# Fitting a helical minibinder to an archaeal DUF3892 protein

A surface of strands and loops poses an awkward chemical problem. Its polar side chains and exposed backbone are already well served by water, so a binder has to compensate for the water it displaces. Here an 88-residue helical minibinder faced such a surface on a DUF3892 domain-containing protein from Archaea.

Target sequence: MVAEYWISHIKRKQGEITQVNAFLNTVEGLKNPNIFDKKEIINSIDNNEDKWYTCVLQKQNSGKRLWEKGSKLHVIKRNNQEYIRTNPDLTKKDNLDRLPSIDKTTEHTFQRN

Starting binder: SLREELKAELEKMTSEELWAIVLQFIVKNEDYNKYHNEGRIRQRKEVKKQAKGKSKKEADRIENKLYKKMLKPVALVFLEAEYKRKNQ

Structures and outcomes alike were computed, not measured, and reflect how a predictive model judged each interface. Each mutant was compared with the parent, the best design up to that point. All swaps were in the binder, and target residues are always identified as such.

## N37Q

Lengthening this helix 3 amide gave a predicted gain, and the mutant became the parent. Both asparagine and glutamine hydrogen-bonded to target D37. The extra methylene may have eased the geometry, but the contacts alone did not explain the gain.

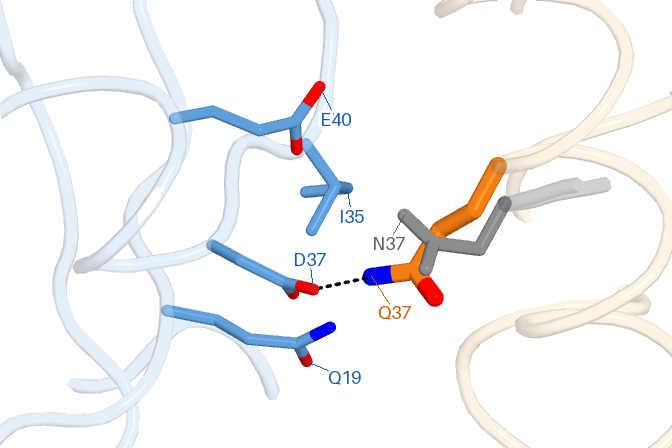
N37Q is shown with the old side chain in gray, the new one in orange, and target Q19, I35, D37 and E40 in blue. In every panel, a dashed line is a polar contact in that particular model; the discussion ignores those that don't recur across predictions.

## R40Y

With R40Y in helix 3, the modelled interface deteriorated. Tyrosine still lay against target N34 and F36, but lost arginine's salt bridge to target E40 and hydrogen bond to the target I35 backbone. The binder shifted and shed hydrogen bonds elsewhere. A neutral ring apparently could not replace the charged, donor-rich guanidinium group.

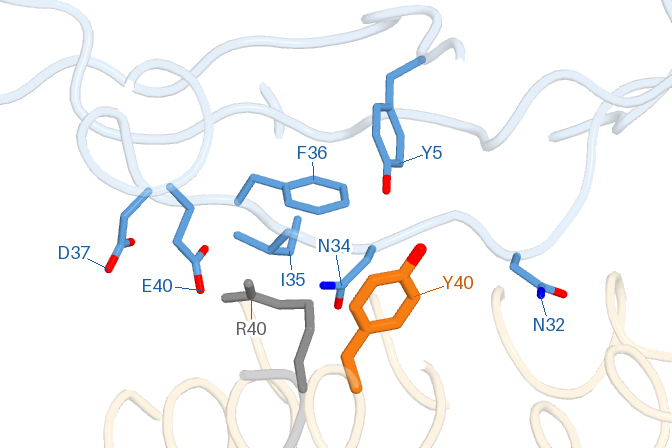
R40Y is shown near target N34, I35, F36 and E40.

## Y67F

Removing this hydroxyl in helix 4 brought a predicted loss. The ring stayed against target N32 and P33, but the hydrogen bond to the latter's backbone vanished. The binder moved, trading several contacts and losing the salt bridge from its E30 to target K11. The hydroxyl probably helped hold the helix in register.

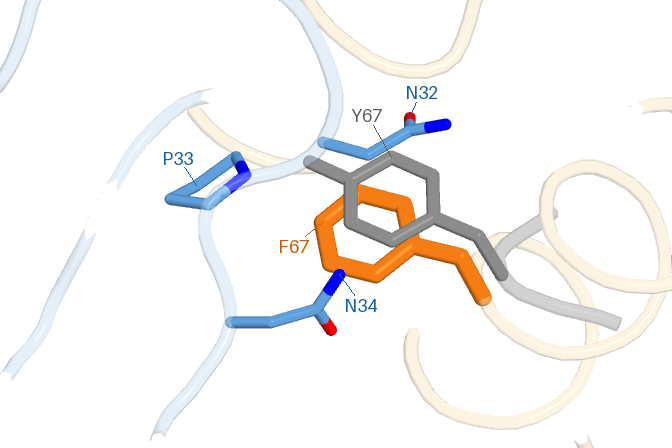
Y67F is shown by target N32, P33 and N34, with the old binder laid onto the new pose.

## K48G

A predicted loss followed K48G in helix 3. Lysine had formed a salt bridge with target D50, whereas glycine made no lasting contact. Both the missing charge and glycine's low helix propensity could have contributed.

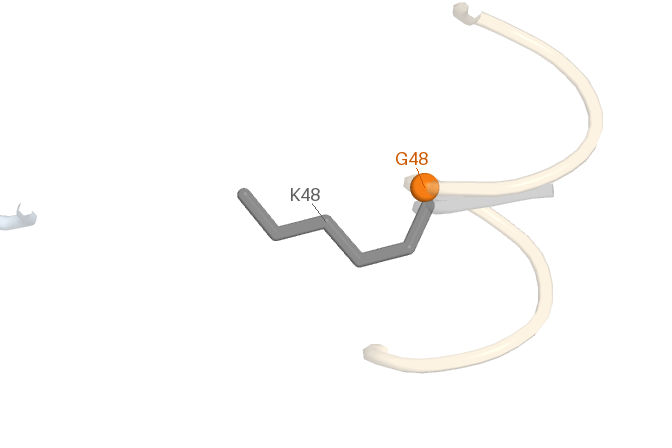
K48G is shown with the old binder laid onto the new pose and no target residue close enough to draw.

## E63D

Shortening this helix 4 acid improved the modelled interface, and the swap was kept. Aspartate preserved the contact with target L24 and added a hydrogen bond to target N32. With charge unchanged, the placement of the carboxylate may have suited this parent better.

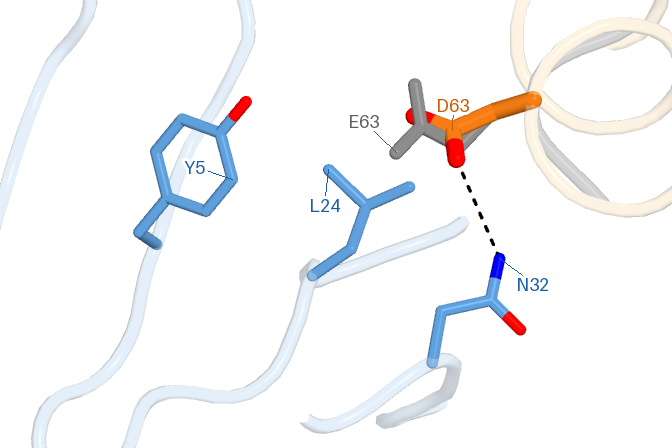
E63D is shown beside target Y5, L24 and N32.

## W19Y+K56R

Together, W19Y in helix 2 and K56R in helix 4 produced a large predicted loss. Tryptophan had covered target P33, N34 and I35; tyrosine kept only the proline and hydrogen-bonded to target N21. Arginine retained target M1 but lost lysine's contact with target V27 and its bond to the target N25 backbone. The binder also shifted, and this mutant could not apportion the blame.

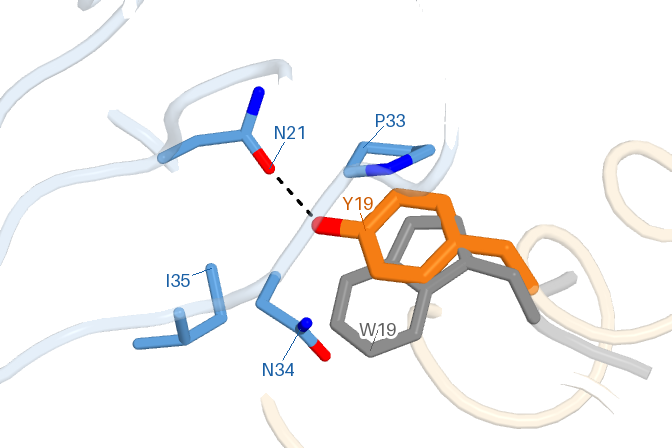
The W19Y swap of the pair is shown with target N21, P33, N34 and I35.

## D60E

The modelled interface deteriorated when this helix 4 acid was lengthened. Glutamate still rested on target T26 but lacked aspartate's hydrogen bond to the target V27 backbone, and helix 3 lost contacts too. The longer chain plausibly carried its carboxylate past the backbone donor.

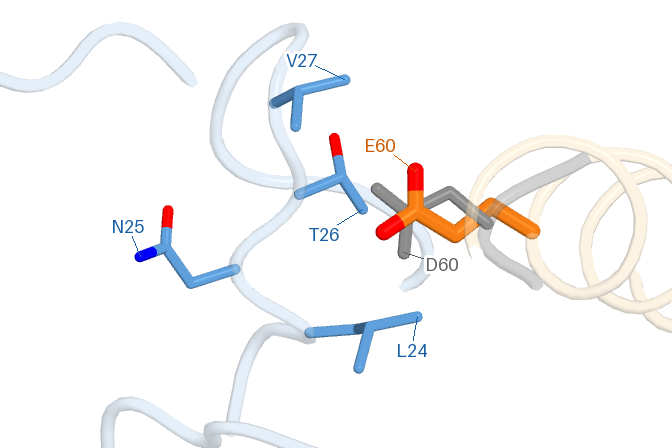
D60E is shown alongside target L24, N25, T26 and V27.

## D63Q

Glutamine at position 63 led to a predicted loss. Contact with target L24 survived, but the hydrogen bond to target N32 did not. Helix 3 contacts also rearranged, with binder R44 leaving target Y5, so the cause may not have been purely local.

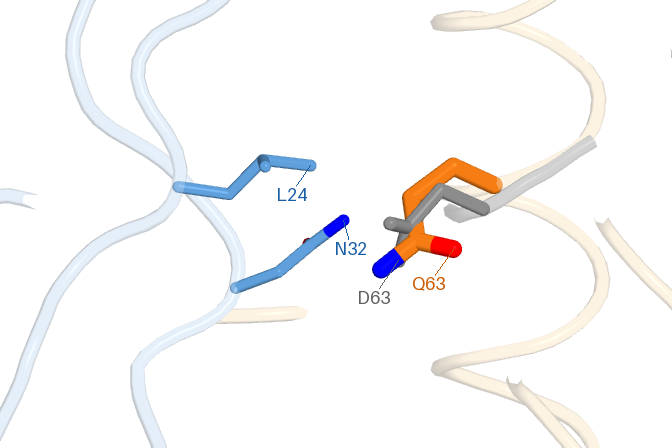
D63Q is shown next to target L24 and N32.

## H36Y

In helix 3, H36Y yielded a predicted gain and joined the parent. Tyrosine kept histidine's hydrogen bond to target N34, and also leaned on target I35 and bonded to its backbone. Binder Q37 switched from target D37 to that same backbone. The phenol's longer reach seemingly engaged the strand well enough to outweigh contacts lost elsewhere.

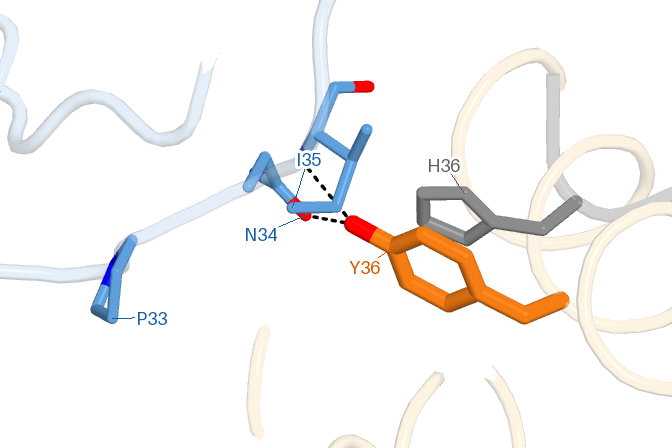
H36Y is shown with target P33, N34 and I35.

## W19Y

On its own, W19Y made the modelled interface deteriorate sharply. Tyrosine again reached target N21 and P33 while abandoning target N34 and I35, and binder Y36 lost its hold on target I35 as well. A new hydrogen bond was apparently poor compensation for the broad face of the indole.

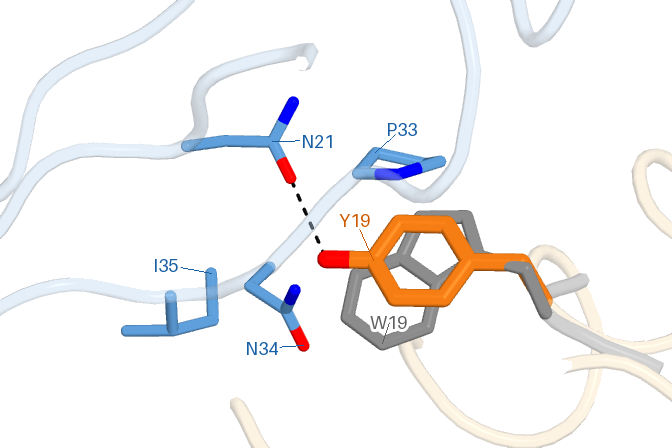
W19Y is shown among target N21, P33, N34 and I35.

## K56R

Taken alone, K56R left the prediction essentially unchanged and was not adopted. Arginine kept lysine's contact with target M1 and added a hydrogen bond to the target V2 backbone. At a chain end, such a bond may barely repay the cost of ordering its partners.

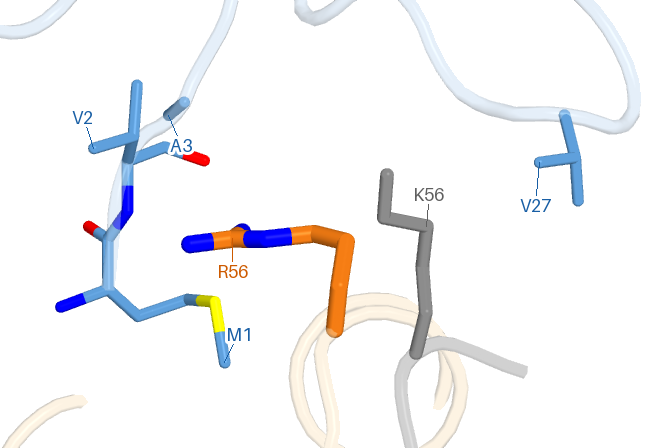
K56R is shown near target M1, V2, A3 and V27.

## W19Y+K56R with Y36 present

Repeated on the newer parent, this pair again gave a large predicted loss. Each new side chain made the contacts it had made alone, and the salt bridge from binder E30 to target K11 disappeared. The single mutants pointed to W19Y as the main cause.

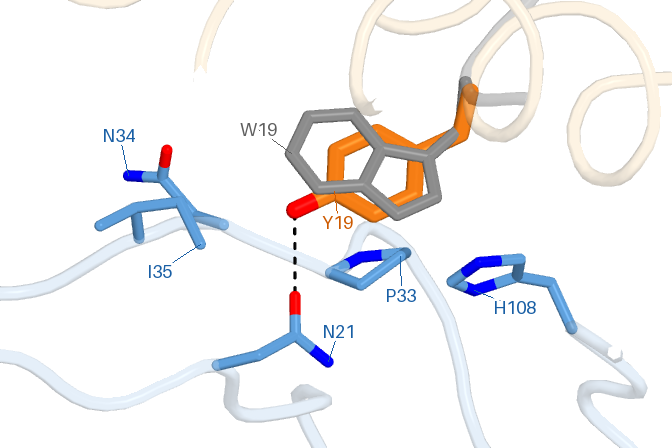
W19Y from the repeated pair is shown with target N21, P33, N34, I35 and H108.

## A20S

The modelled interface held level with A20S in helix 2, and the parent stayed. Alanine had touched target H108, while the more polar serine found no consistent partner. That small contact probably contributed little.

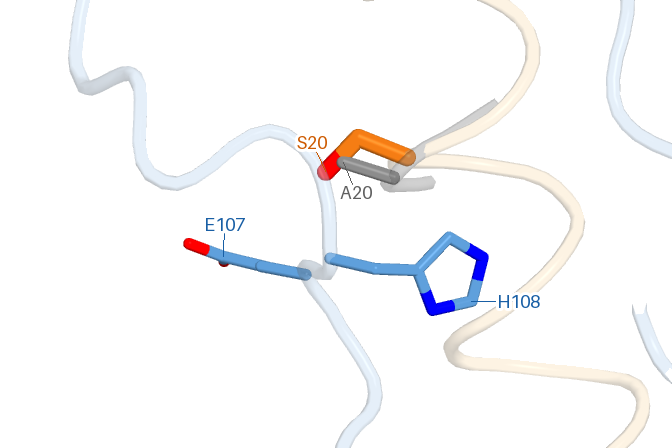
A20S is shown beside target E107 and H108.

## D63K

Reversing the charge at position 63 made no appreciable predicted difference, so aspartate remained. Lysine only grazed target L24 and N32 and gave up the hydrogen bond to the latter. That bond was thus dispensable in this parent, and the contacts did not explain why lysine was tolerated when glutamine earlier was not.

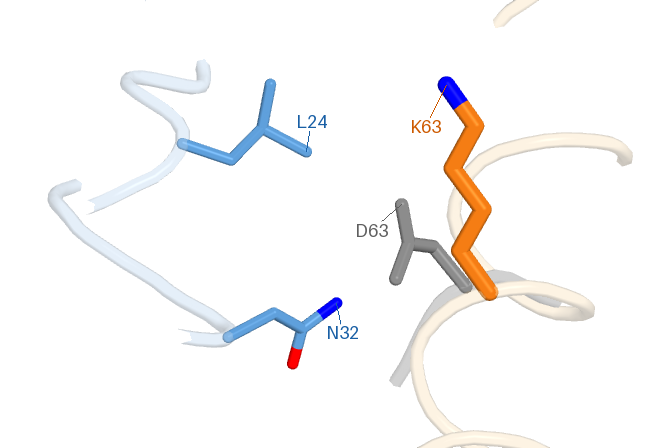
D63K is shown with target L24 and N32.

## A20S+K54F

Neither a predicted gain nor a loss came from A20S+K54F, and neither swap was kept. This time serine preserved alanine's contact with target H108. At loop position 54, lysine and phenylalanine alike merely brushed target M1, presumably leaving the ring little to bury.

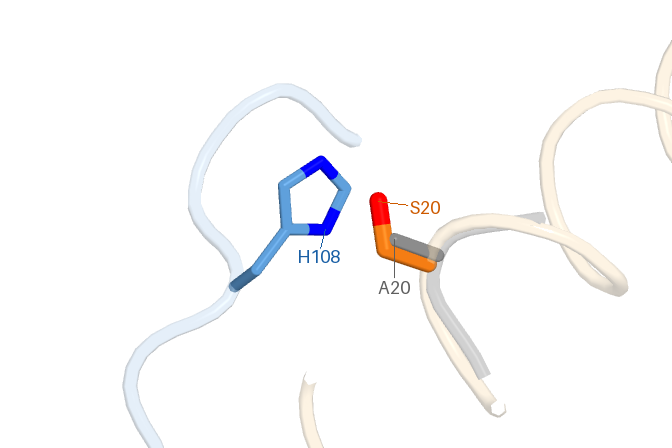
The A20S swap of the pair is shown near target H108.

## Y36R

Arginine at position 36 caused a large predicted loss. It scarcely met target N34 and I35, forfeiting tyrosine's hydrogen bonds and packing, and binder Q37 let go of the target I35 backbone. Given the histidine and tyrosine results, the position seemed to favor a polar group held on a rigid ring.

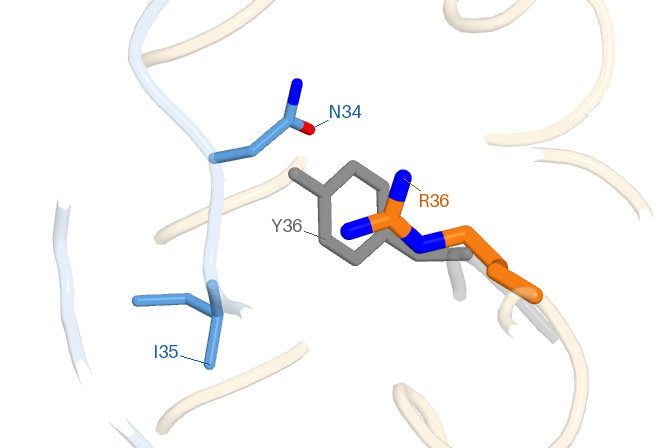
Y36R is shown by target N34 and I35, with the old binder laid onto the new pose.

## K56R+N64S

These helix 4 swaps improved the modelled interface, and both were carried forward. Arginine extended lysine's contact with target M1 to target A3 and bonded to the target V2 backbone. Serine hydrogen-bonded to target N32, which asparagine had only skimmed. Elsewhere, binder R44 bonded to target Y5 and binder Y67 reached target N34. Since K56R alone had been neutral, N64S likely made the difference, by itself or in cooperation with arginine.

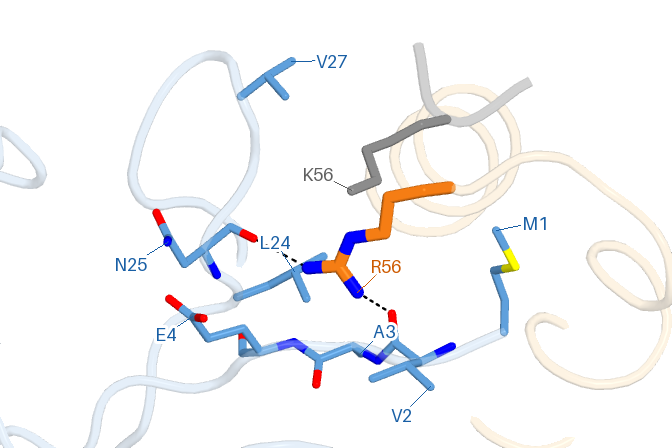
The K56R swap of the pair is shown with target M1, V2, A3 and nearby residues.

## What this target wants from a binder

The best design carried H36Y+N37Q+K56R+E63D+N64S. Its interface was confidently modelled and represented a large predicted gain over the start.

Final binder: SLREELKAELEKMTSEELWAIVLQFIVKNEDYNKYYQEGRIRQRKEVKKQAKGKSRKEADRIDSKLYKKMLKPVALVFLEAEYKRKNQ

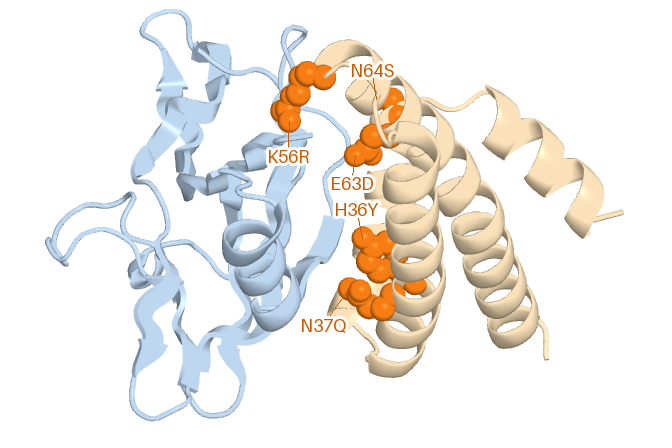
The whole final complex is shown with the target in pale blue, the binder in pale orange and the changed side chains as orange spheres.

The predictions favored a binder that gripped target N32 through F36, backbone included. On the binder, that meant a broad indole at 19, hydroxyl-bearing rings at 36 and 67, glutamine at 37, and an arginine at 40 that reached both the backbone and target E40. Around this core they favored lysine over glycine at 48 and short polar side chains on helix 4: aspartate at 60, serine at 64 alongside arginine at 56, and aspartate at 63, although lysine there did about as well. Binder positions 20 and 54 tolerated the swaps tried.

The predictions argued most strongly against tyrosine at 19 and arginine at 36. They also disfavored giving up the bonds from binder positions 40, 60 and 67 to the target backbone, even through swaps as conservative as D60E and Y67F.